# Side-chain preferences of a minibinder for a Hymenobacter cytochrome c domain

The starting design was a 63-residue minibinder that laid two helices and their connecting loop against a cytochrome c domain-containing protein from Hymenobacter.

Target sequence: MLATATAGCFSNRQNEGATLYQNHCSSCHGEQGEGLRRLIPPVAASDYVARNRAALPCLIRRGMKGDVVVNGIHYNQVMPGHEDLTDSQITNLLNFVQRSWGNQNEPYTVREVSELLQPCHGSDGQ

Starting binder sequence: NPPTEEKLAEAKKFMKKFSKMITKELAKLKKQAEANPNAKFSKEEVEEIAEELQKREKKVFSQ

A model of the two together, with the target as the first chain:
């Protein structure tokens, strides 16, 4: 049983995942994960983030090529990688996204994220 | 291990760089729209996207 930290507000100062999202993702994906027209896909209620759970840690660390389909809409914008985020930070960020804005997906552990990052090569712009 | 004020400022620097990269991509799209009426994005659509990104950047960056 958590005390007052269970207020259910993701604007809570102790929610590192939400802070990471605001600081690293929200200028492109929106404060509510809504994306931006046909240029930047949403992460809110996203079939892509549900379907590609295993690939997301590498996507965050290394970035993403274009040509993805999200909720039936095609996007081809390059997403730059976040090389400076630690495995723990990537875990917190992804768990926030996977439980936010209509997403209801299985959480990650740090160990799982570290394992999923092992096959990622240094192809983030090298 | 806990985030410091320095780490948060560093994260904002990275986000500013990402926003700058997207702005450069929008300039390419605008040029394509001006040159090709069948381009994926119209000039007006690119301008609207650019305005929204500038607004989002201003919100994160300035306050």
């Amino acid at each position: 049983m958590l005390a007052t930290a269970t207020a259910g507000c993701f604007s809570n100062r102790q929610n590192e995942g939400a802070t990471l999202y605001q600081n690293h993702c929200s200028s492109c994906h929106g404060e509510q994960g809504e994306g931006l027209r046909r240029l930047i896909p949403p992460v809110a209620a996203s079939d892509y983030v549900a379907r590609n759970r295993a690939a997301l840690p590498c996507l965050i660390r290394r970035g993403m090529k274009g040509d993805v389909v999200v909720n039936g809409i095609h996007y081809n914008q390059v997403m730059p990688g976040h090389e400076d985020l630690t495995d723990s930070q990537i875990t917190n960020l992804l768990n926030f996204v996977q439980r936010s804005w209509g997403n209801q997906n299985e959480p990650y552990t740090v160990r799982e994220v570290s394992e999923l990052l092992q096959p990622c090569h240094g192809s983030d712009g090298q | 291990n806990p985030p410091t004020e320095e780490k948060l400022a560093e994260a904002k620097k990275f986000m500013k760089k990402f926003s700058k990269m997207i702005t450069k991509e929008l300039a390419k799209l605008k040029k394509q729209a001006e040159a090709n009426p069948n381009a994926k994005f119209s000039k007006e659509e690119v301008e609207e996207i650019a305005e929204e990104l500038q607004k989002r950047e201003k919100k994160v960056f300035s306050q």

Helix 1 rested on target Gln77 and Pro80, and the loop on target Arg38 and Leu39. Helix 2 covered target Leu36, while its Glu45, Glu48, Arg56 and Lys59 formed salt bridges with target Arg38, Arg37, Glu34 and Glu31, respectively. However plausible, all structures and binding effects described here were computed rather than measured.

## Helix 1 and the connecting loop

In round 1, the Glu10Ala/Leu29Ile variant showed essentially unchanged predicted binding and was set aside. Alanine removed a negative charge near target Asp84 but made no stable contact. Ile29 only grazed target Leu39, as leucine had, along with Gln77. A new salt bridge between binder Lys7 and target Glu16 brought no evident benefit.

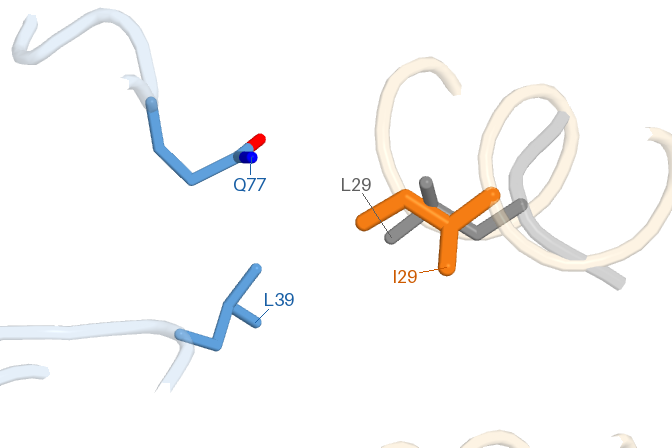
Leu29Ile near target Leu39 and Gln77, with the old side chain gray, the new one orange and target residues blue. The close-ups each come from a single predicted structure, whose polar contacts are dashed; the text counts only contacts that most of the models share.

Relative to the running best, Phe41Tyr in round 2 was predicted to bind about equally well. This loop residue exchanged packing against target Arg38 and Leu39 for hydrogen bonds to their backbone, while binder Ile22 and Ile49 lost some packing. Gains and losses may have cancelled, and phenylalanine stayed.

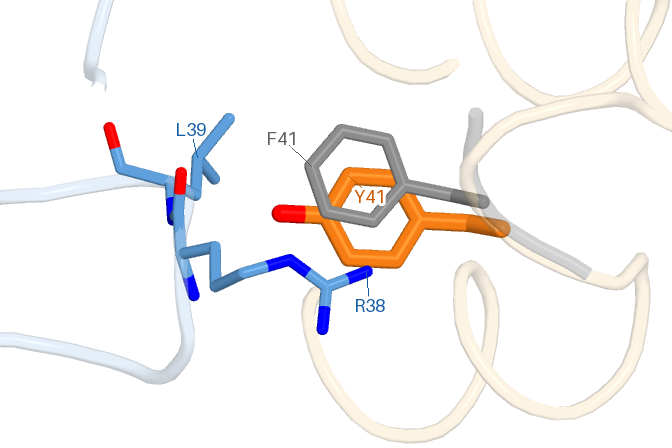
Phe41Tyr beside target Arg38 and Leu39.

## The target-facing sides of both helices

What Arg56Met/Lys59Arg did in round 3 was to reduce predicted binding sharply. In helix 2, Arg56 had paired with target Glu34 and hydrogen-bonded to the backbone of Cys28 and Gly35, while Lys59 had paired with target Glu31. The variant could not be placed reliably and was dropped. Methionine's inability to make arginine's polar bonds is a likely cause, although the mutations were not separated here.

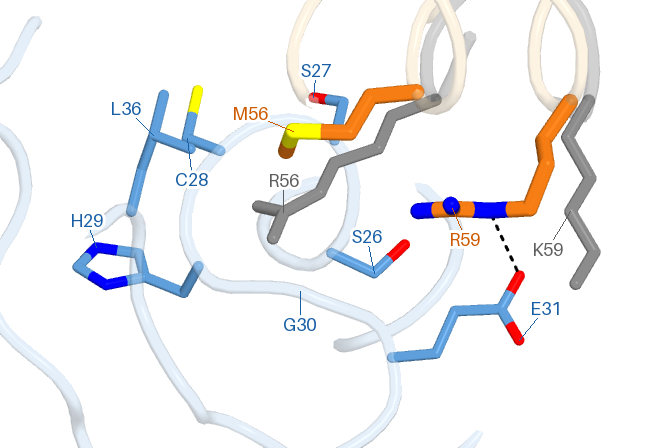
Arg56Met/Lys59Arg with target Ser26 through Glu31 and Leu36.

For Ala11Arg in round 4, the computed verdict was improved binding. Alanine in helix 1 had scarcely reached target Asn23 and His24, whereas arginine lay against Gln22 and Asn23, suggesting that a long polar side chain suited this polar target helix. Binder Glu10 and Ile22 also gained packing on target His24 and Leu39, respectively, although binder Leu53 left target Leu36. This variant became the running best.

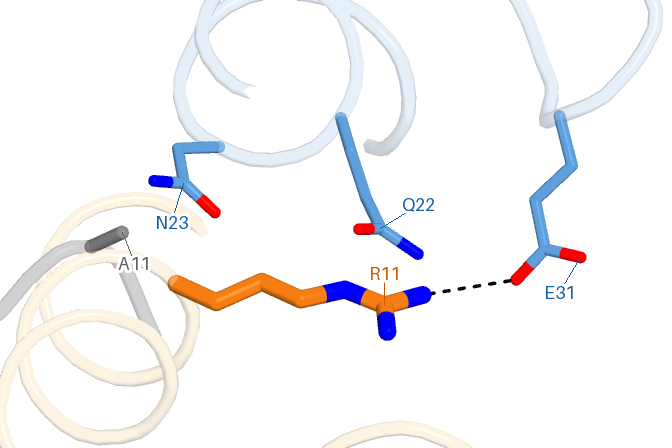
Ala11Arg with target Gln22, Asn23 and Glu31, the old binder superimposed on the new pose.

The binder with Glu48Arg/Arg56Lys, in round 5, was expected to bind less avidly than the running best and was not kept. Arg48 still touched target Arg37, but a salt bridge had become a meeting of like charges. Lys56 preserved the bonds to target Glu34 and Gly35 while losing those to the backbone of Ser27 and Cys28, consistent with an amine reaching fewer acceptors than a branched guanidinium group. Either mutation could have been responsible.

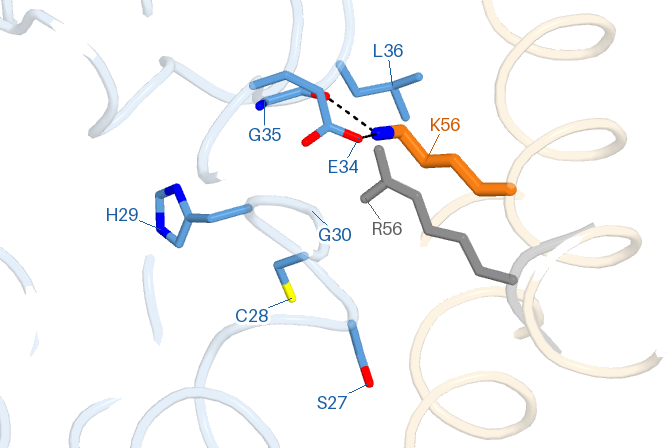
Arg56Lys among target Ser27, Cys28, Glu34, Gly35 and Leu36.

When Glu48Leu was made in round 6, predicted binding fell steeply, and glutamate was retained. Leucine could not form the salt bridge to target Arg37, and no trustworthy pose emerged. Since the Arg48 variant had lacked that bridge too and suffered less, a hydrophobic side chain may have carried an additional cost here.

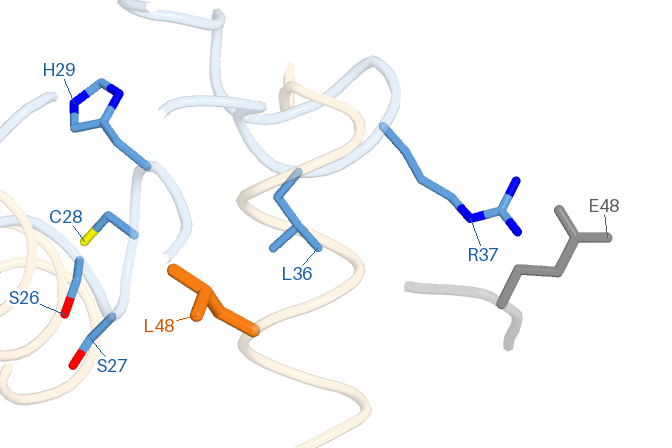
Glu48Leu laid onto the earlier design's pose, with target Ser26 through His29, Leu36 and Arg37.

## Contacts around target Asn23 and Arg38

In round 7, the Arg11Trp variant showed reduced binding in the model and was discarded. Tryptophan kept the contact with target Asn23 but not Gln22, and binder Ile22 parted from target Leu39. A rigid ring apparently could not substitute for arginine's flexible reach.

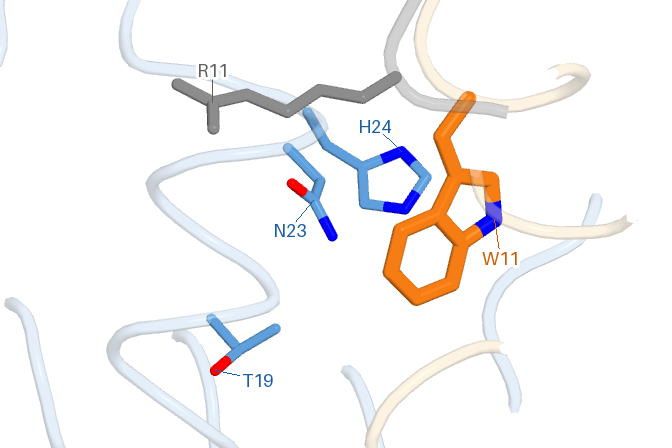
Arg11Trp with target Thr19, Asn23 and His24, the old binder superimposed on the new pose.

Compared with the running best, Glu45Ile in round 8 was predicted to bind less well. The salt bridge from helix 2 to target Arg38 disappeared, and isoleucine merely brushed Arg37. Charge pairing seemed more useful here than hydrophobic surface, and Glu45 remained.

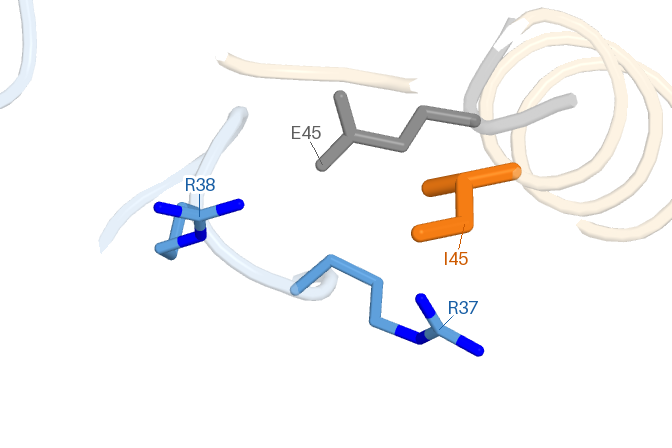
Glu45Ile beside target Arg37 and Arg38.

The effect of Arg11Met in round 9 was to lower predicted binding, so arginine stayed. Like tryptophan, methionine touched target Asn23 but lost Gln22; binder Glu10 also left target His24. Flexibility alone thus appeared insufficient, pointing to arginine's length or its charged, hydrogen-bonding tip.

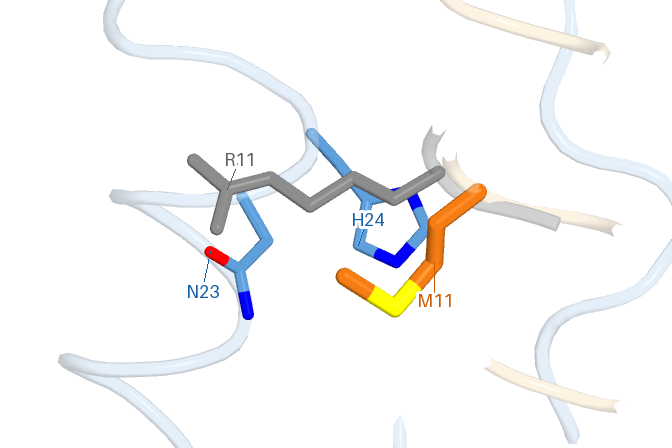
Arg11Met with target Asn23 and His24, the old binder superimposed on the new pose.

For Phe41Tyr, made in round 10 with Arg11 now present, the computed verdict was weaker binding, and it was not adopted. Tyrosine again bonded to the backbone of target Arg38 and Leu39, giving up packing on Leu39. This time binder Glu45 also lost its salt bridge to target Arg38, which may explain why a previously neutral exchange became costly.

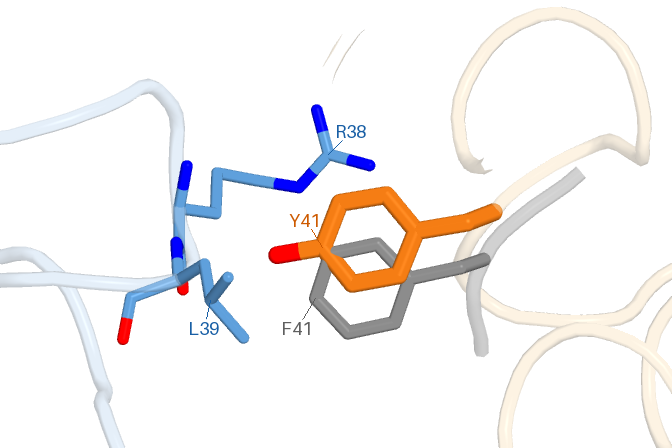
Phe41Tyr against target Arg38 and Leu39.

The binder with Phe14Asn/Lys59Arg, in round 11, was expected to bind more avidly than the running best and replaced it. In helix 1, Phe14 had rested against target Asn23, His24 and His82; Asn14 instead hydrogen-bonded to the Asn23 backbone, and binder Arg11 gained a hydrogen bond to the same residue. Arg59 lost lysine's salt bridge and hardly met target Glu31. The bonds around Asn23 offer a plausible explanation, but neither mutation was tested alone.

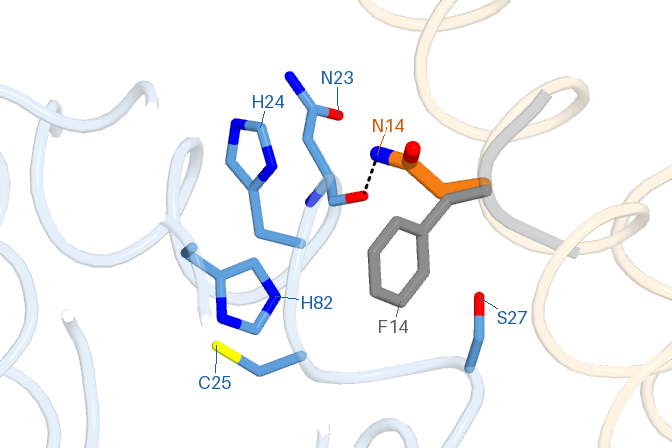
Phe14Asn with target Asn23, His24, Cys25, Ser27 and His82.

When Lys7Asp was introduced in round 12, predicted binding rose, and the mutation was carried forward. Lysine, early in helix 1, had leaned on target Thr19 and Asn23. Aspartate both touched and hydrogen-bonded to Asn23, suggesting that a short acceptor suited that amide. Elsewhere, binder Arg59 formed a salt bridge with target Glu31, and binder Glu10 traded a hydrogen bond to target His24 for packing.

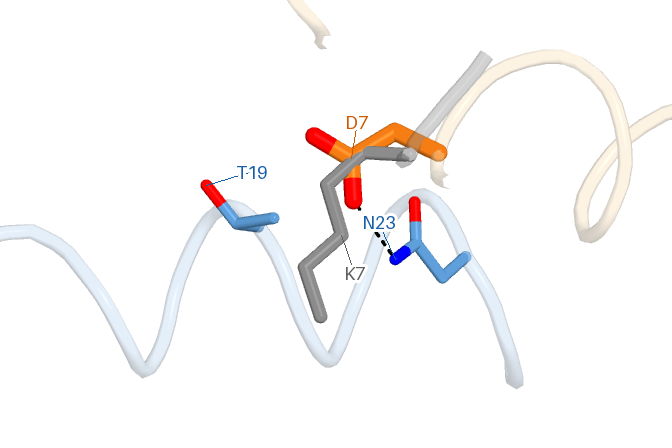
Lys7Asp beside target Thr19 and Asn23.

In round 13, the Ile49Trp variant showed reduced predicted binding and was set aside. Isoleucine in helix 2 had covered target Leu36, Arg37 and Leu39, whereas tryptophan exchanged Leu36 for Arg38. Its bulk probably disturbed its neighbours, since target Arg38 lost both the backbone hydrogen bond from binder Lys40 and the salt bridge from binder Glu45.

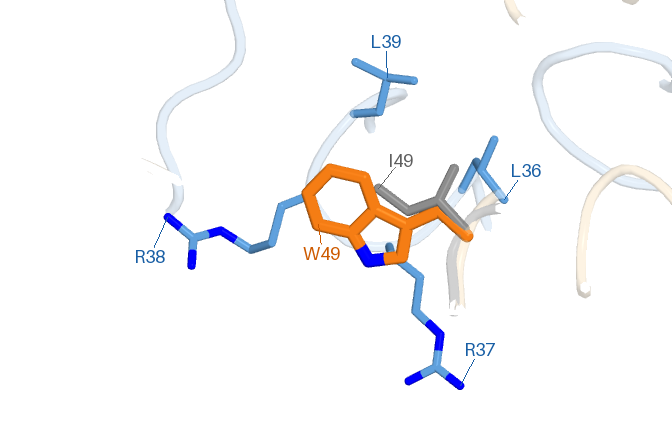
Ile49Trp against target Leu36, Arg37, Arg38 and Leu39.

Relative to the running best, Asp7Leu in round 14 was predicted to bind far more weakly, and aspartate was kept. Leucine, similar in size but nonpolar, lost the hydrogen bond to target Asn23 and only skimmed that residue. Binder Glu10 and Arg59 also lost packing. The result supported a preference for polar chemistry at position 7.

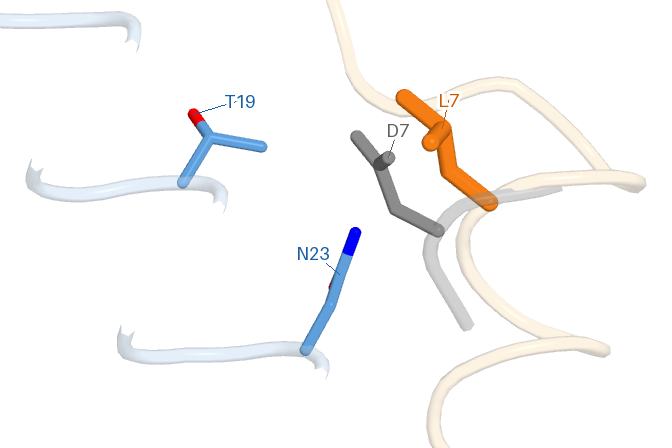
Asp7Leu beside target Thr19 and Asn23.

## Helix 1 along target Asn23 to Cys28

What Glu10Thr did in round 15 was to leave predicted binding much as it was. The shorter threonine kept contact with target Asn23 but not His24, while binder Glu52 gained a salt bridge to target Arg37. The running best was unchanged.

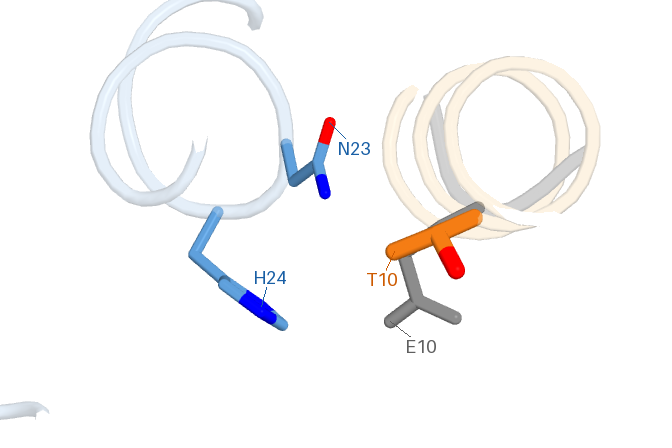
Glu10Thr near target Asn23 and His24.

For Phe18Ile in round 16, the computed verdict was steady binding, and phenylalanine stayed. Phe18, initially on target Pro80, by now lay against Ser27, Cys28, Leu36 and Ile40. Isoleucine held only Ser27 and Cys28, but binder Ile22 shifted from target Leu39 to Leu36, perhaps compensating.

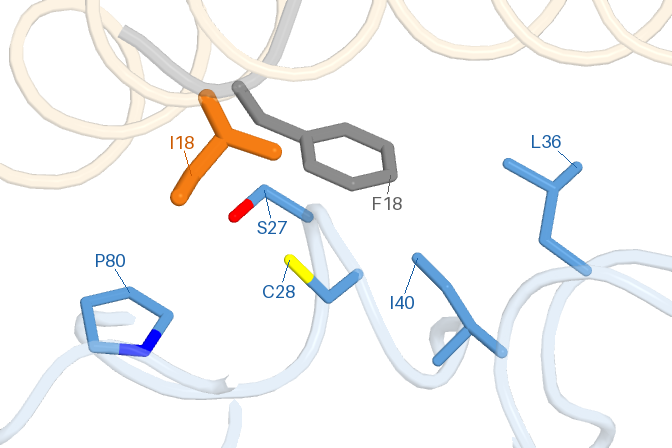
Phe18Ile with target Ser27, Cys28, Leu36, Ile40 and Pro80.

The binder with Glu10Leu, in round 17, was expected to bind about as avidly as the running best and did not replace it. Like threonine, leucine retained target Asn23 and lost His24, suggesting that neither the charge nor the His24 contact mattered much.

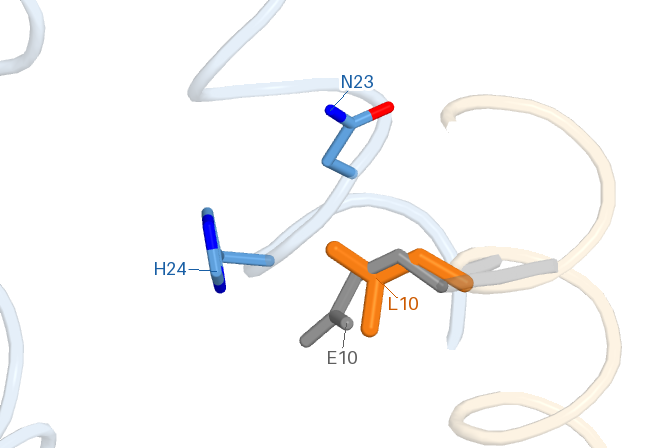
Glu10Leu near target Asn23 and His24.

## The interface as a whole

The best design was that of round 12, carrying Lys7Asp/Ala11Arg/Phe14Asn/Lys59Arg. It had a confidently modelled interface and was predicted to bind far better than the starting design.

Its sequence was: NPPTEEDLAERKKNMKKFSKMITKELAKLKKQAEANPNAKFSKEEVEEIAEELQKREKRVFSQ

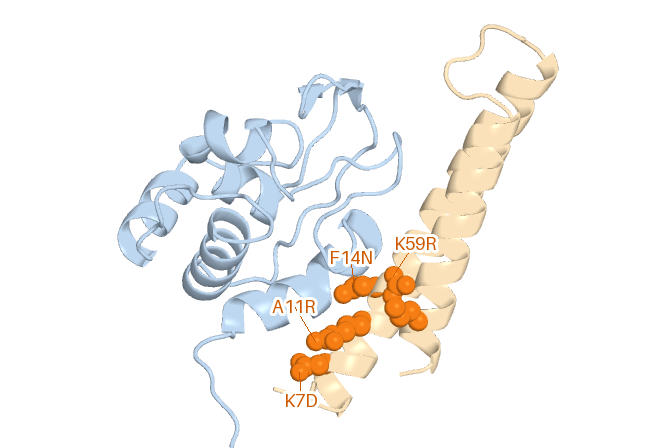
The final complex, with the target pale blue, the binder pale orange and side chains differing from the start as orange spheres.

On helix 1, the predictions favored a hydrogen-bonding cluster around target Asn23: Asp7, Arg11 and Asn14, the last supported only in combination with Arg59. On helix 2, they favored acidic residues at 45 and 48, opposite target Arg38 and Arg37. They probably also favored arginine at 56, for target Glu34 and the nearby backbone, although that position changed only in double mutants. Binder Phe41 and Ile49 supplied hydrophobic packing along target Leu36 to Leu39.

Binder position 10 tolerated varied side chains, and position 18 accepted a smaller hydrophobic one. The predictions argued against hydrophobic replacements at 7, 11, 45 and 48, against the bulk of tryptophan at 49, and against tyrosine at 41, which was neutral at best.